# A minibinder for the methionine loop of a Rieske domain-containing protein

A methionine sits in a short loop of the target, a Rieske domain-containing protein from a Porphyromonadaceae bacterium. Its greasy, flexible side chain lies between an alanine and a glycine, with an acidic residue just beyond each.

Target sequence: MGVLPSCDNVNDERIPYAPVYITFATEAEWRLYGTPAASDVRRFIKSEKLPARFPYTAMSETGFGGVMLVCDAMGENRAFDLACPVEVSQQVRIYVPEGEINARCPVCGSTYDIMSGYGHPLSGPAQKDGYWLKTYHVSYTGRPLEYIVVTR

Starting binder, a helical minibinder of 89 residues: NDYQYEFRRLFREYLSPEQREEFRRFAREEFRRQYRQFQREFKSGTYEPFRPSGPGSRSAREFQRALRVFAELFAEQMLRVLQAVIAAQ

Predicted starting complex, target first:
Amino acid sequence: MGVLPSCDNVNDERIPYAPVYITFATEAEWRLYGTPAASDVRRFIKSEKLPARFPYTAMSETGFGGVMLVCDAMGENRAFDLACPVEVSQQVRIYVPEGEINARCPVCGSTYDIMSGYGHPLSGPAQKDGYWLKTYHVSYTGRPLEYIVVTR
Amino acid sequence: NDYQYEFRRLFREYLSPEQREEFRRFAREEFRRQYRQFQREFKSGTYEPFRPSGPGSRSAREFQRALRVFAELFAEQMLRVLQAVIAAQ
Repeated sequence: MGVLPSCDNVNDERIPYAPVYITFATEAEWRLYGTPAASDVRRFIKSEKLPARFPYTAMSETGFGGVMLVCDAMGENRAFDLACPVEVSQQVRIYVPEGEINARCPVCGSTYDIMSGYGHPLSGPAQKDGYWLKTYHVSYTGRPLEYIVVTR
Repeated sequence: NDYQYEFRRLFREYLSPEQREEFRRFAREEFRRQYRQFQREFKSGTYEPFRPSGPGSRSAREFQRALRVFAELFAEQMLRVLQAVIAAQ
């Protein structure tokens, strides 16, 4: 007999499972390709070879639509799938418009809090239906900015 | 970025999971309040921590630079609050 989860206000199950494995082995890689400062945002899409010249390996995986890596306003690094949870398509990817701080879907127009929240919807169809960004785990195994791993 | 490392260390080591979630809720609300104030001050040219490149310049590029200053100051504030919360325990 299984236990069914009951969650009134969170819905992040729409994004299909896909593996995530992105590594930054040195501080130099992190500063070049990661998010070392508060408010930094980077998008990782292995199939598109983004960011340019990022040293993907055969083991690298960037999730369903890709991974958005964020250094939030508290200086914590967070990762989200790039796929809009309303559209649920690998090619419909959130982005942060120039001069803005929230992520936005280019198709449905939903916005998401990536700087102070856990990807919760702020406006649009996602807010109406309670669809959150899919979150991934960010960890490190050494001195700050020395070895960082993004995983499911 | 020494305060980012120190924040993560203290946050993980000195707060329970419940306390961490409570701190995150506080920080989110404080961020939204301060961000609204930041936007207003930037729009009116009165955001003191930022020096615009010229009189009345409020371009998207200037906003991005000011936003980075704001975010860095906010992160430092949150480290100070965390330190105070830990010291009060």

All structures and binding effects described here were predicted by computer, not measured. The starting binder had no reliably predicted position on the target. At each step, a script mutated the best design so far, and the variant was compared with that design. Mutations always refer to the binder.

## Early contacts across the binder's helices

The A75Y mutation, in helix 3, was computed to be unfavorable. Neither the alanine nor the tyrosine version settled convincingly on the target, so contacts could not explain the difference. The starting design was kept.

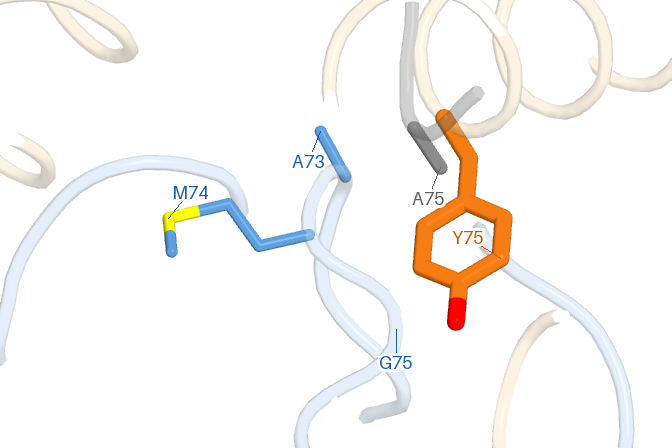
A75Y near target A73, M74 and G75, with the old side chain in gray, the new one in orange and target residues in blue. The close-ups each come from a single predicted structure, whose polar contacts are dashed; the text counts only contacts that most of the models share.

With E21A and R28G together in helix 2, computed binding went up, and both were carried forward. The binder now had a credible placement, with its A21 grazing target Y118 and its G28 grazing target S116. Removing two long, charged side chains may have let the helix approach this loop, but neither mutation was tested alone.

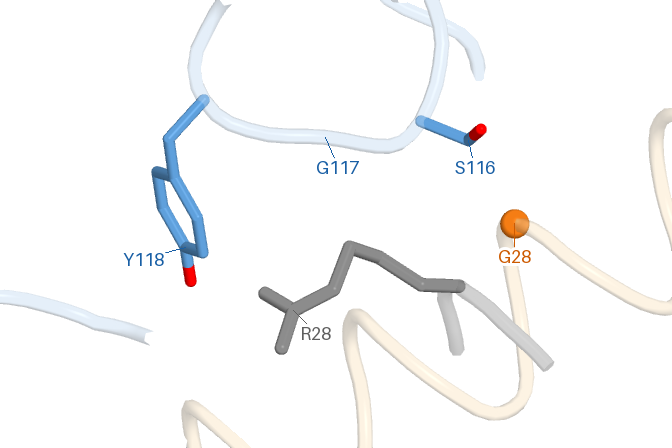
R28G with target S116, G117 and Y118.

The next step paired R8F in helix 1 with G28H in helix 2, and computed binding went down. Binder R8 had rested against target Y140, and G28 had lain close to target S116. The variant could not be placed reliably and was dropped. Histidine might have crowded the space that glycine had opened, although losing the arginine could equally have been responsible.

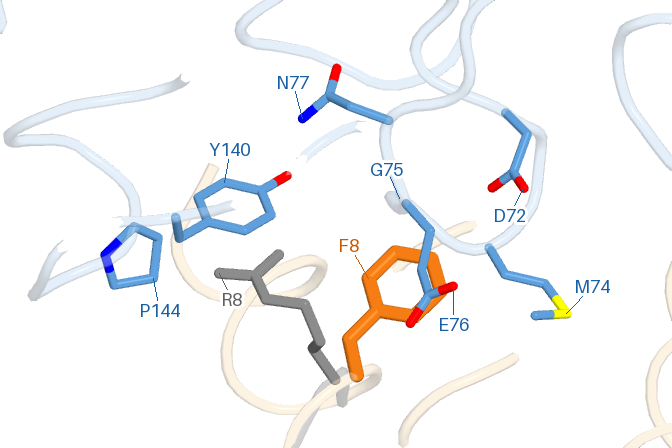
R8F laid onto the earlier design's pose, with target residues including E76 and Y140.

F7W in helix 1 and R68Y in helix 3 were computed to be strongly unfavorable as a pair. Binder F7 had packed against target M74, and R68 had formed a salt bridge with target D40. The variant no longer docked convincingly and was discarded. Tryptophan needs more room and tyrosine has no positive charge, so either could have contributed.

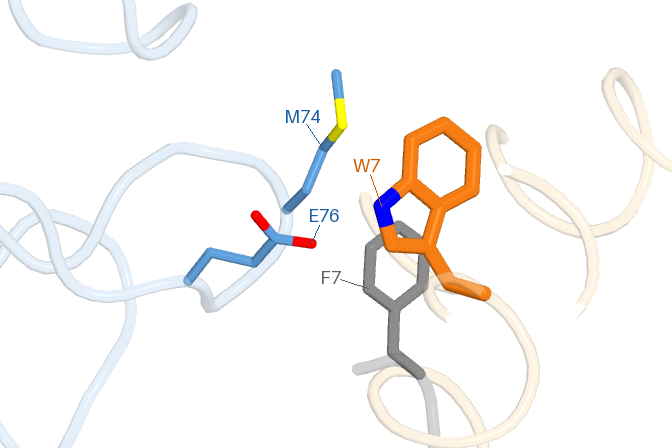
F7W with target M74 and E76.

## Helix 3 at the methionine loop

Computed binding went down sharply with A75G, which was not kept. The binder's alanine had only brushed target A73 and G75, yet the glycine version had no dependable placement. Glycine removes the methyl group and tends to loosen a helix, and either effect may have mattered.

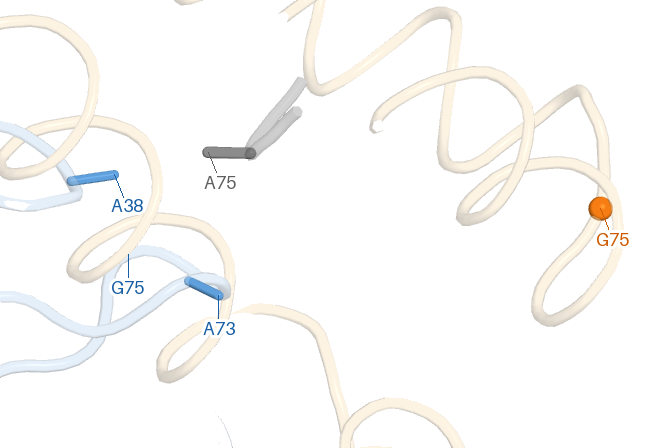
A75G laid onto the earlier design's pose, with target A38, A73 and G75.

Computed binding went up sharply with A75L, giving a new best design so far. Leucine packed against target M74, which alanine had not reached, and binder R8 gained a hydrogen bond to the backbone of target G75. A medium-sized aliphatic side chain apparently suited the methionine. Tyrosine may have been too bulky or polar, though it had been tried before the binder had a reliable placement.

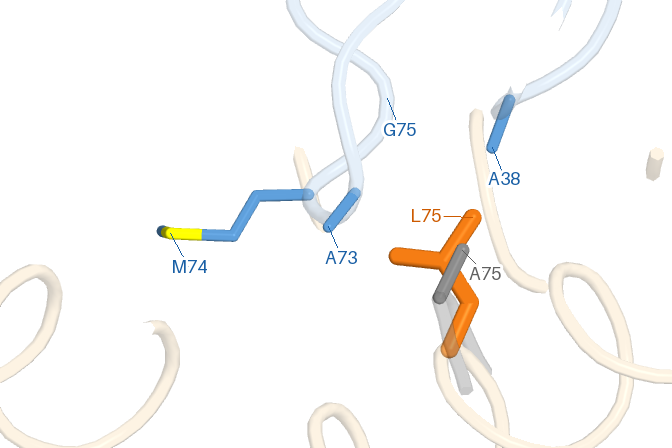
A75L with target A38, A73, M74 and G75.

## Helix 3 at the target's E98–I101 loop

F63K was computed to be strongly favorable and was carried forward. Lysine lay against target G99, as phenylalanine had, but the neighboring contacts shifted. The backbone of binder R61 gained a hydrogen bond to target E98, while binder Q64 packed against G99 and hydrogen-bonded to its backbone. Binder A60 lost its packing on E98, and R8 lost its new hydrogen bond. A flexible, positive side chain plausibly suited a loop bearing E98 and E100, although the lysine made no salt bridge in this model.

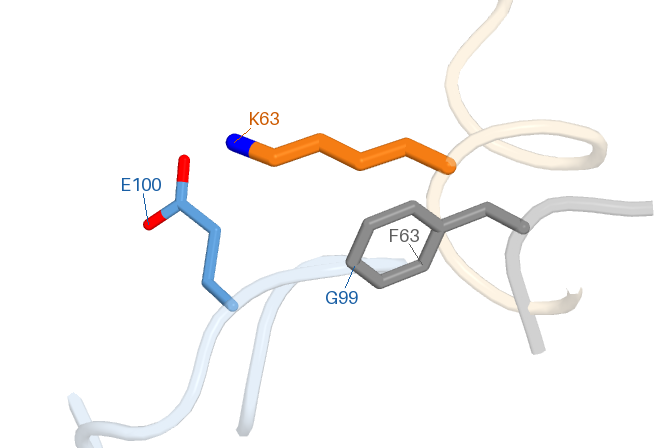
F63K with target G99 and E100.

When R61L and L67V were combined, computed binding went down, and neither was kept. Leucine at binder position 61 packed against target E98 without the earlier backbone hydrogen bond. Binder L67 had spanned target S39, G99 and I101, whereas the shorter valine reached only G99. Binder Q64 also lost its contacts with G99. The loop seemed less well held, but the two mutations' shares could not be separated.

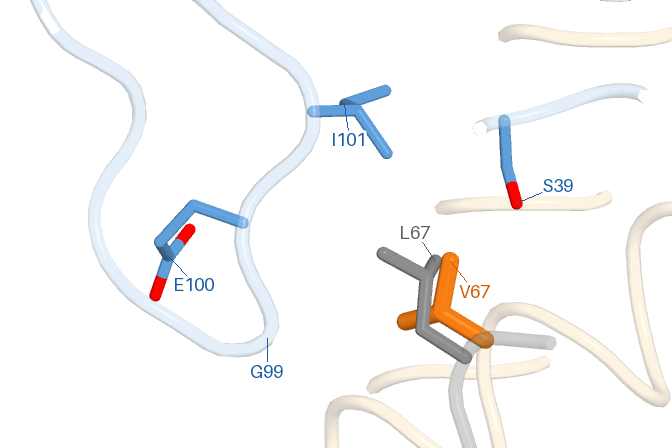
L67V with target S39, G99, E100 and I101.

## The binding faces of helices 1 and 2

F11H, in helix 1, left computed binding about the same and was not adopted. Histidine packed against target M74 just as phenylalanine had, and binder Y5 picked up a contact with target R143. A smaller, more polar ring apparently served equally well here.

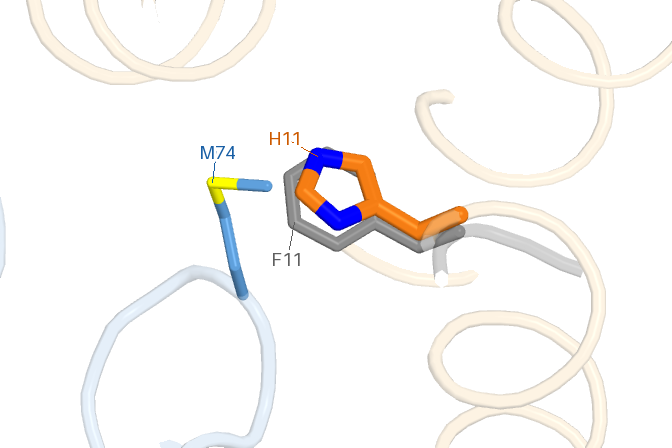
F11H with target M74.

Y35F, in helix 2, was computed to be roughly neutral, so tyrosine stayed. The ring still packed against target I101, but the hydrogen bond to the backbone of target G99 disappeared with the hydroxyl. Elsewhere, binder K63 gained a salt bridge with target E100, and binder R68 packed against target A37. Either the hydroxyl contributed little or these gains offset its loss.

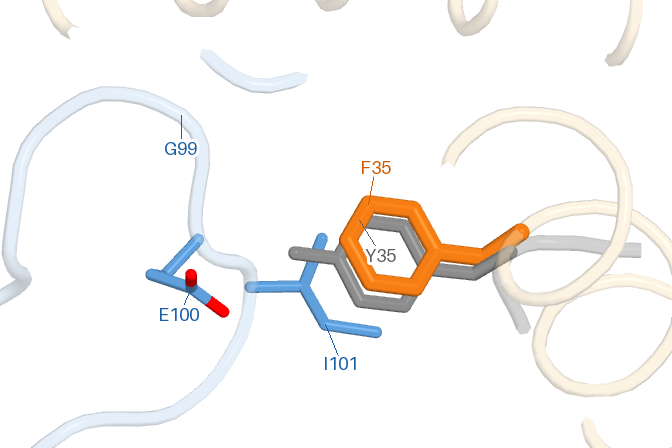
Y35F with target G99, E100 and I101.

For R24M, also in helix 2, computed binding went down, and arginine was retained. It had formed a salt bridge with target D72, hydrogen-bonded to target Y118, and packed against both Y118 and M74. Methionine kept only the M74 contact. Binder F11 also lost its hold on M74, while binder M78 gained one and binder R8 paired with target E76. Arginine's polar contacts probably outweighed the cost of sitting near the like charge of target R78.

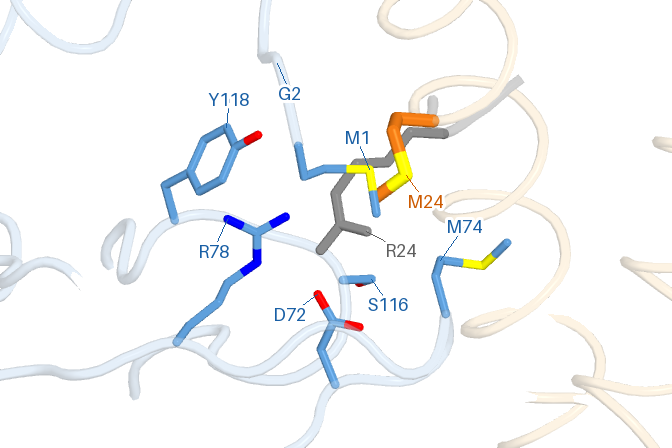
R24M with target residues including D72, M74, R78 and Y118.

## Helix 3 along the target's A38–D40 and E98–I101 segments

A71G was computed to be strongly unfavorable and was dropped. The binder's alanine had packed against target A38, while glycine merely skimmed A37, A38 and S39. Binder Q4 traded its hydrogen bonds to the backbone of target P36 and A38 for others to W30 and T35. Binder R24 lost its hydrogen bond to target Y118, and binder D2 came near the like charge of target E27. The methyl group may have kept the binder seated, stiffened helix 3, or both.

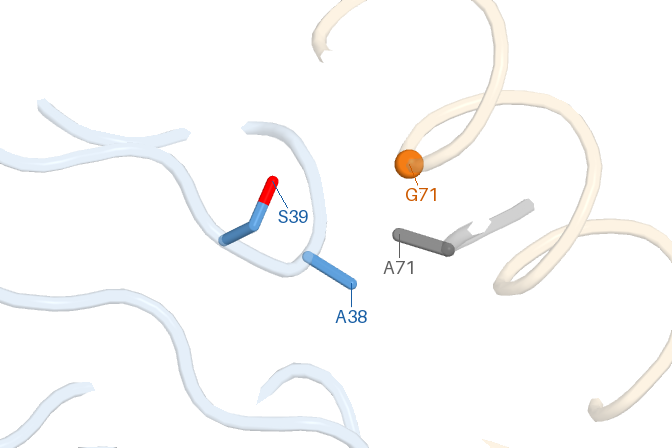
A71G with target A38 and S39.

With L67F, computed binding went down steeply, so leucine remained. Phenylalanine still touched target S39 and I101 but no longer G99. Binder R61 and Q64 lost their hydrogen bonds to that loop, and new contacts by binder R8, A60 and F74 did not compensate. Together with the earlier valine variant, this suggested that leucine's particular shape fitted the gap.

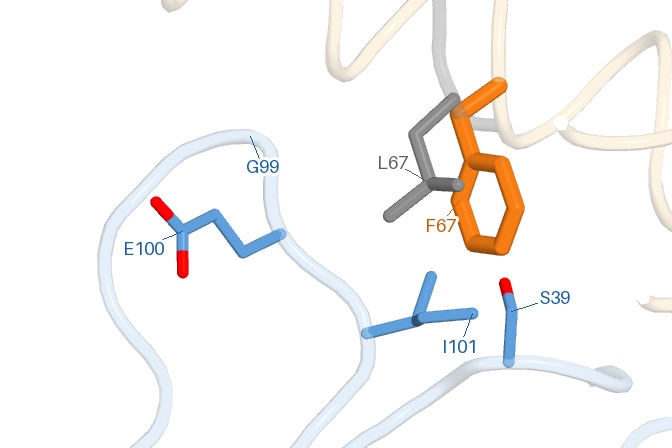
L67F with target S39, G99, E100 and I101.

Q64R made little difference to computed binding and was not taken up. Glutamine had packed and hydrogen-bonded at target G99, whereas arginine only grazed E98 and G99. Binder R61 lost its backbone hydrogen bond, and binder R8 replaced R12 as the salt-bridge partner of target E76. The hydrogen bonds of Q64 and R61 therefore appeared dispensable, at least in this variant.

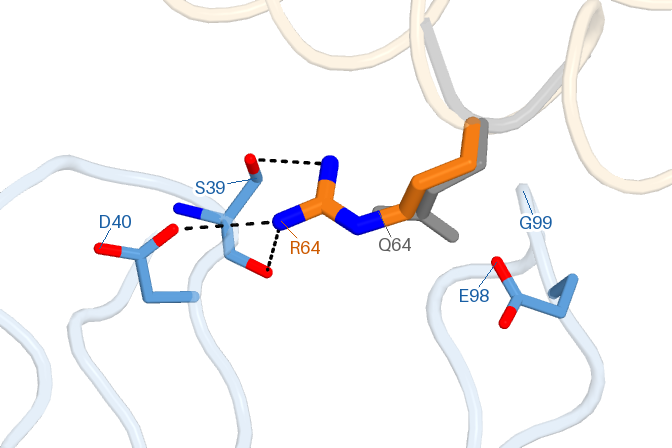
Q64R with target S39, D40, E98 and G99.

Computed binding held steady with R61K, and arginine was left in place. Both residues hydrogen-bonded to target E98 through their own backbone, so exchanging one long, positive side chain for another plausibly changed little.

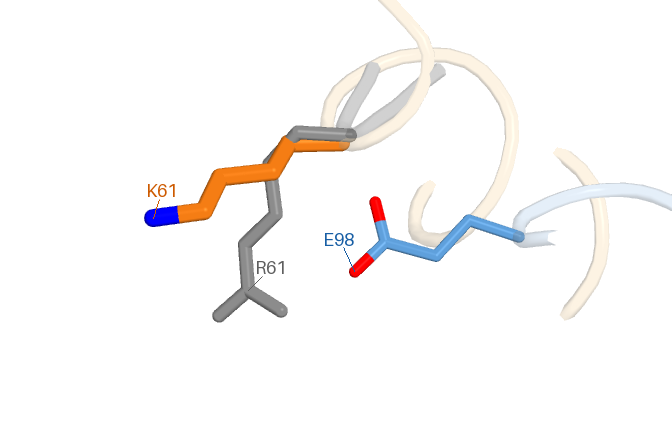
R61K with target E98.

## Helix 2 and the loops around it

F23Y, in helix 2, was computed to be about neutral and was not kept. Either ring packed against target M74, and the added hydroxyl found no hydrogen-bond partner on the target.

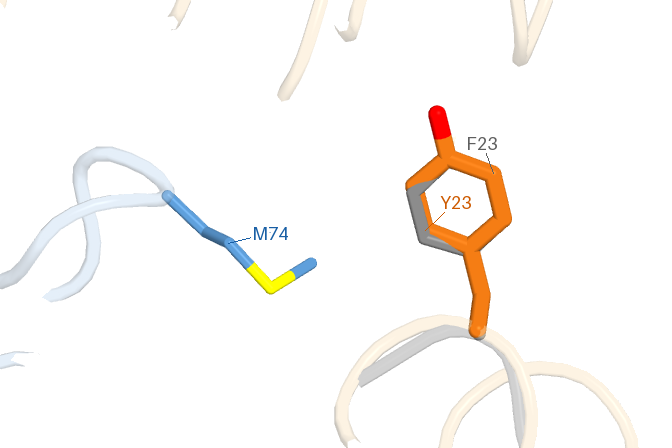
F23Y with target M74.

Combining R32A in helix 2 with Q64Y in helix 3 sent computed binding far down, and the pair was discarded. Binder R32 had formed a salt bridge with target D113 and a hydrogen bond with S116, while Q64 had held target G99. The variant had no trustworthy placement. Arginine's tolerance at position 64 did not guarantee room for a rigid ring, so either mutation could have caused the drop.

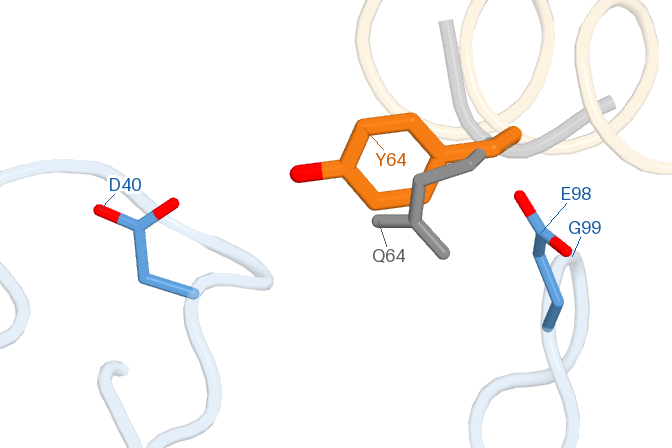
Q64Y with target D40, E98 and G99.

## The whole interface

The best design overall carried E21A, R28G, F63K and A75L. Its computed binding was far above that of the start, and its interface was predicted with confidence.

Final binder: NDYQYEFRRLFREYLSPEQRAEFRRFAGEEFRRQYRQFQREFKSGTYEPFRPSGPGSRSAREKQRALRVFAELFLEQMLRVLQAVIAAQ

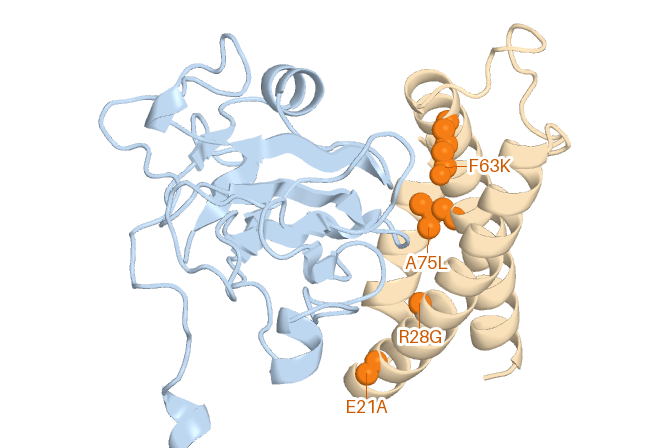
The final complex, with the target in pale blue, the binder in pale orange and side chains that differ from the start as orange spheres.

The predictions favored surrounding target M74 with side chains from all three helices: binder F7, F11, F23, R24, A27 and L75. Leucine was the best residue tried at position 75, while histidine at 11 and tyrosine at 23 were tolerated. Beside this cluster, binder F31 covered target A73, I101 and M115, and binder Y35 added a ring against I101.

Along helix 3, the predictions favored alanine at 71 against target A38, leucine at 67 between target S39, G99 and I101, and lysine over phenylalanine at 63 beside the acidic loop. Short side chains at 21 and 28 were favored as a pair.

Binder arginines met the target's acids: R24 with D72, R12 with E76, R32 with D113 and R68 with D40. Only R24 was replaced on its own, and the prediction favored keeping it. Binder Q4 added hydrogen bonds to the backbone of target P36 and A38.

The predictions argued against glycine at binder positions 71 and 75, phenylalanine at 67 and methionine at 24. They also disfavored every paired mutation that gave up R32 or R68 while adding aromatic bulk.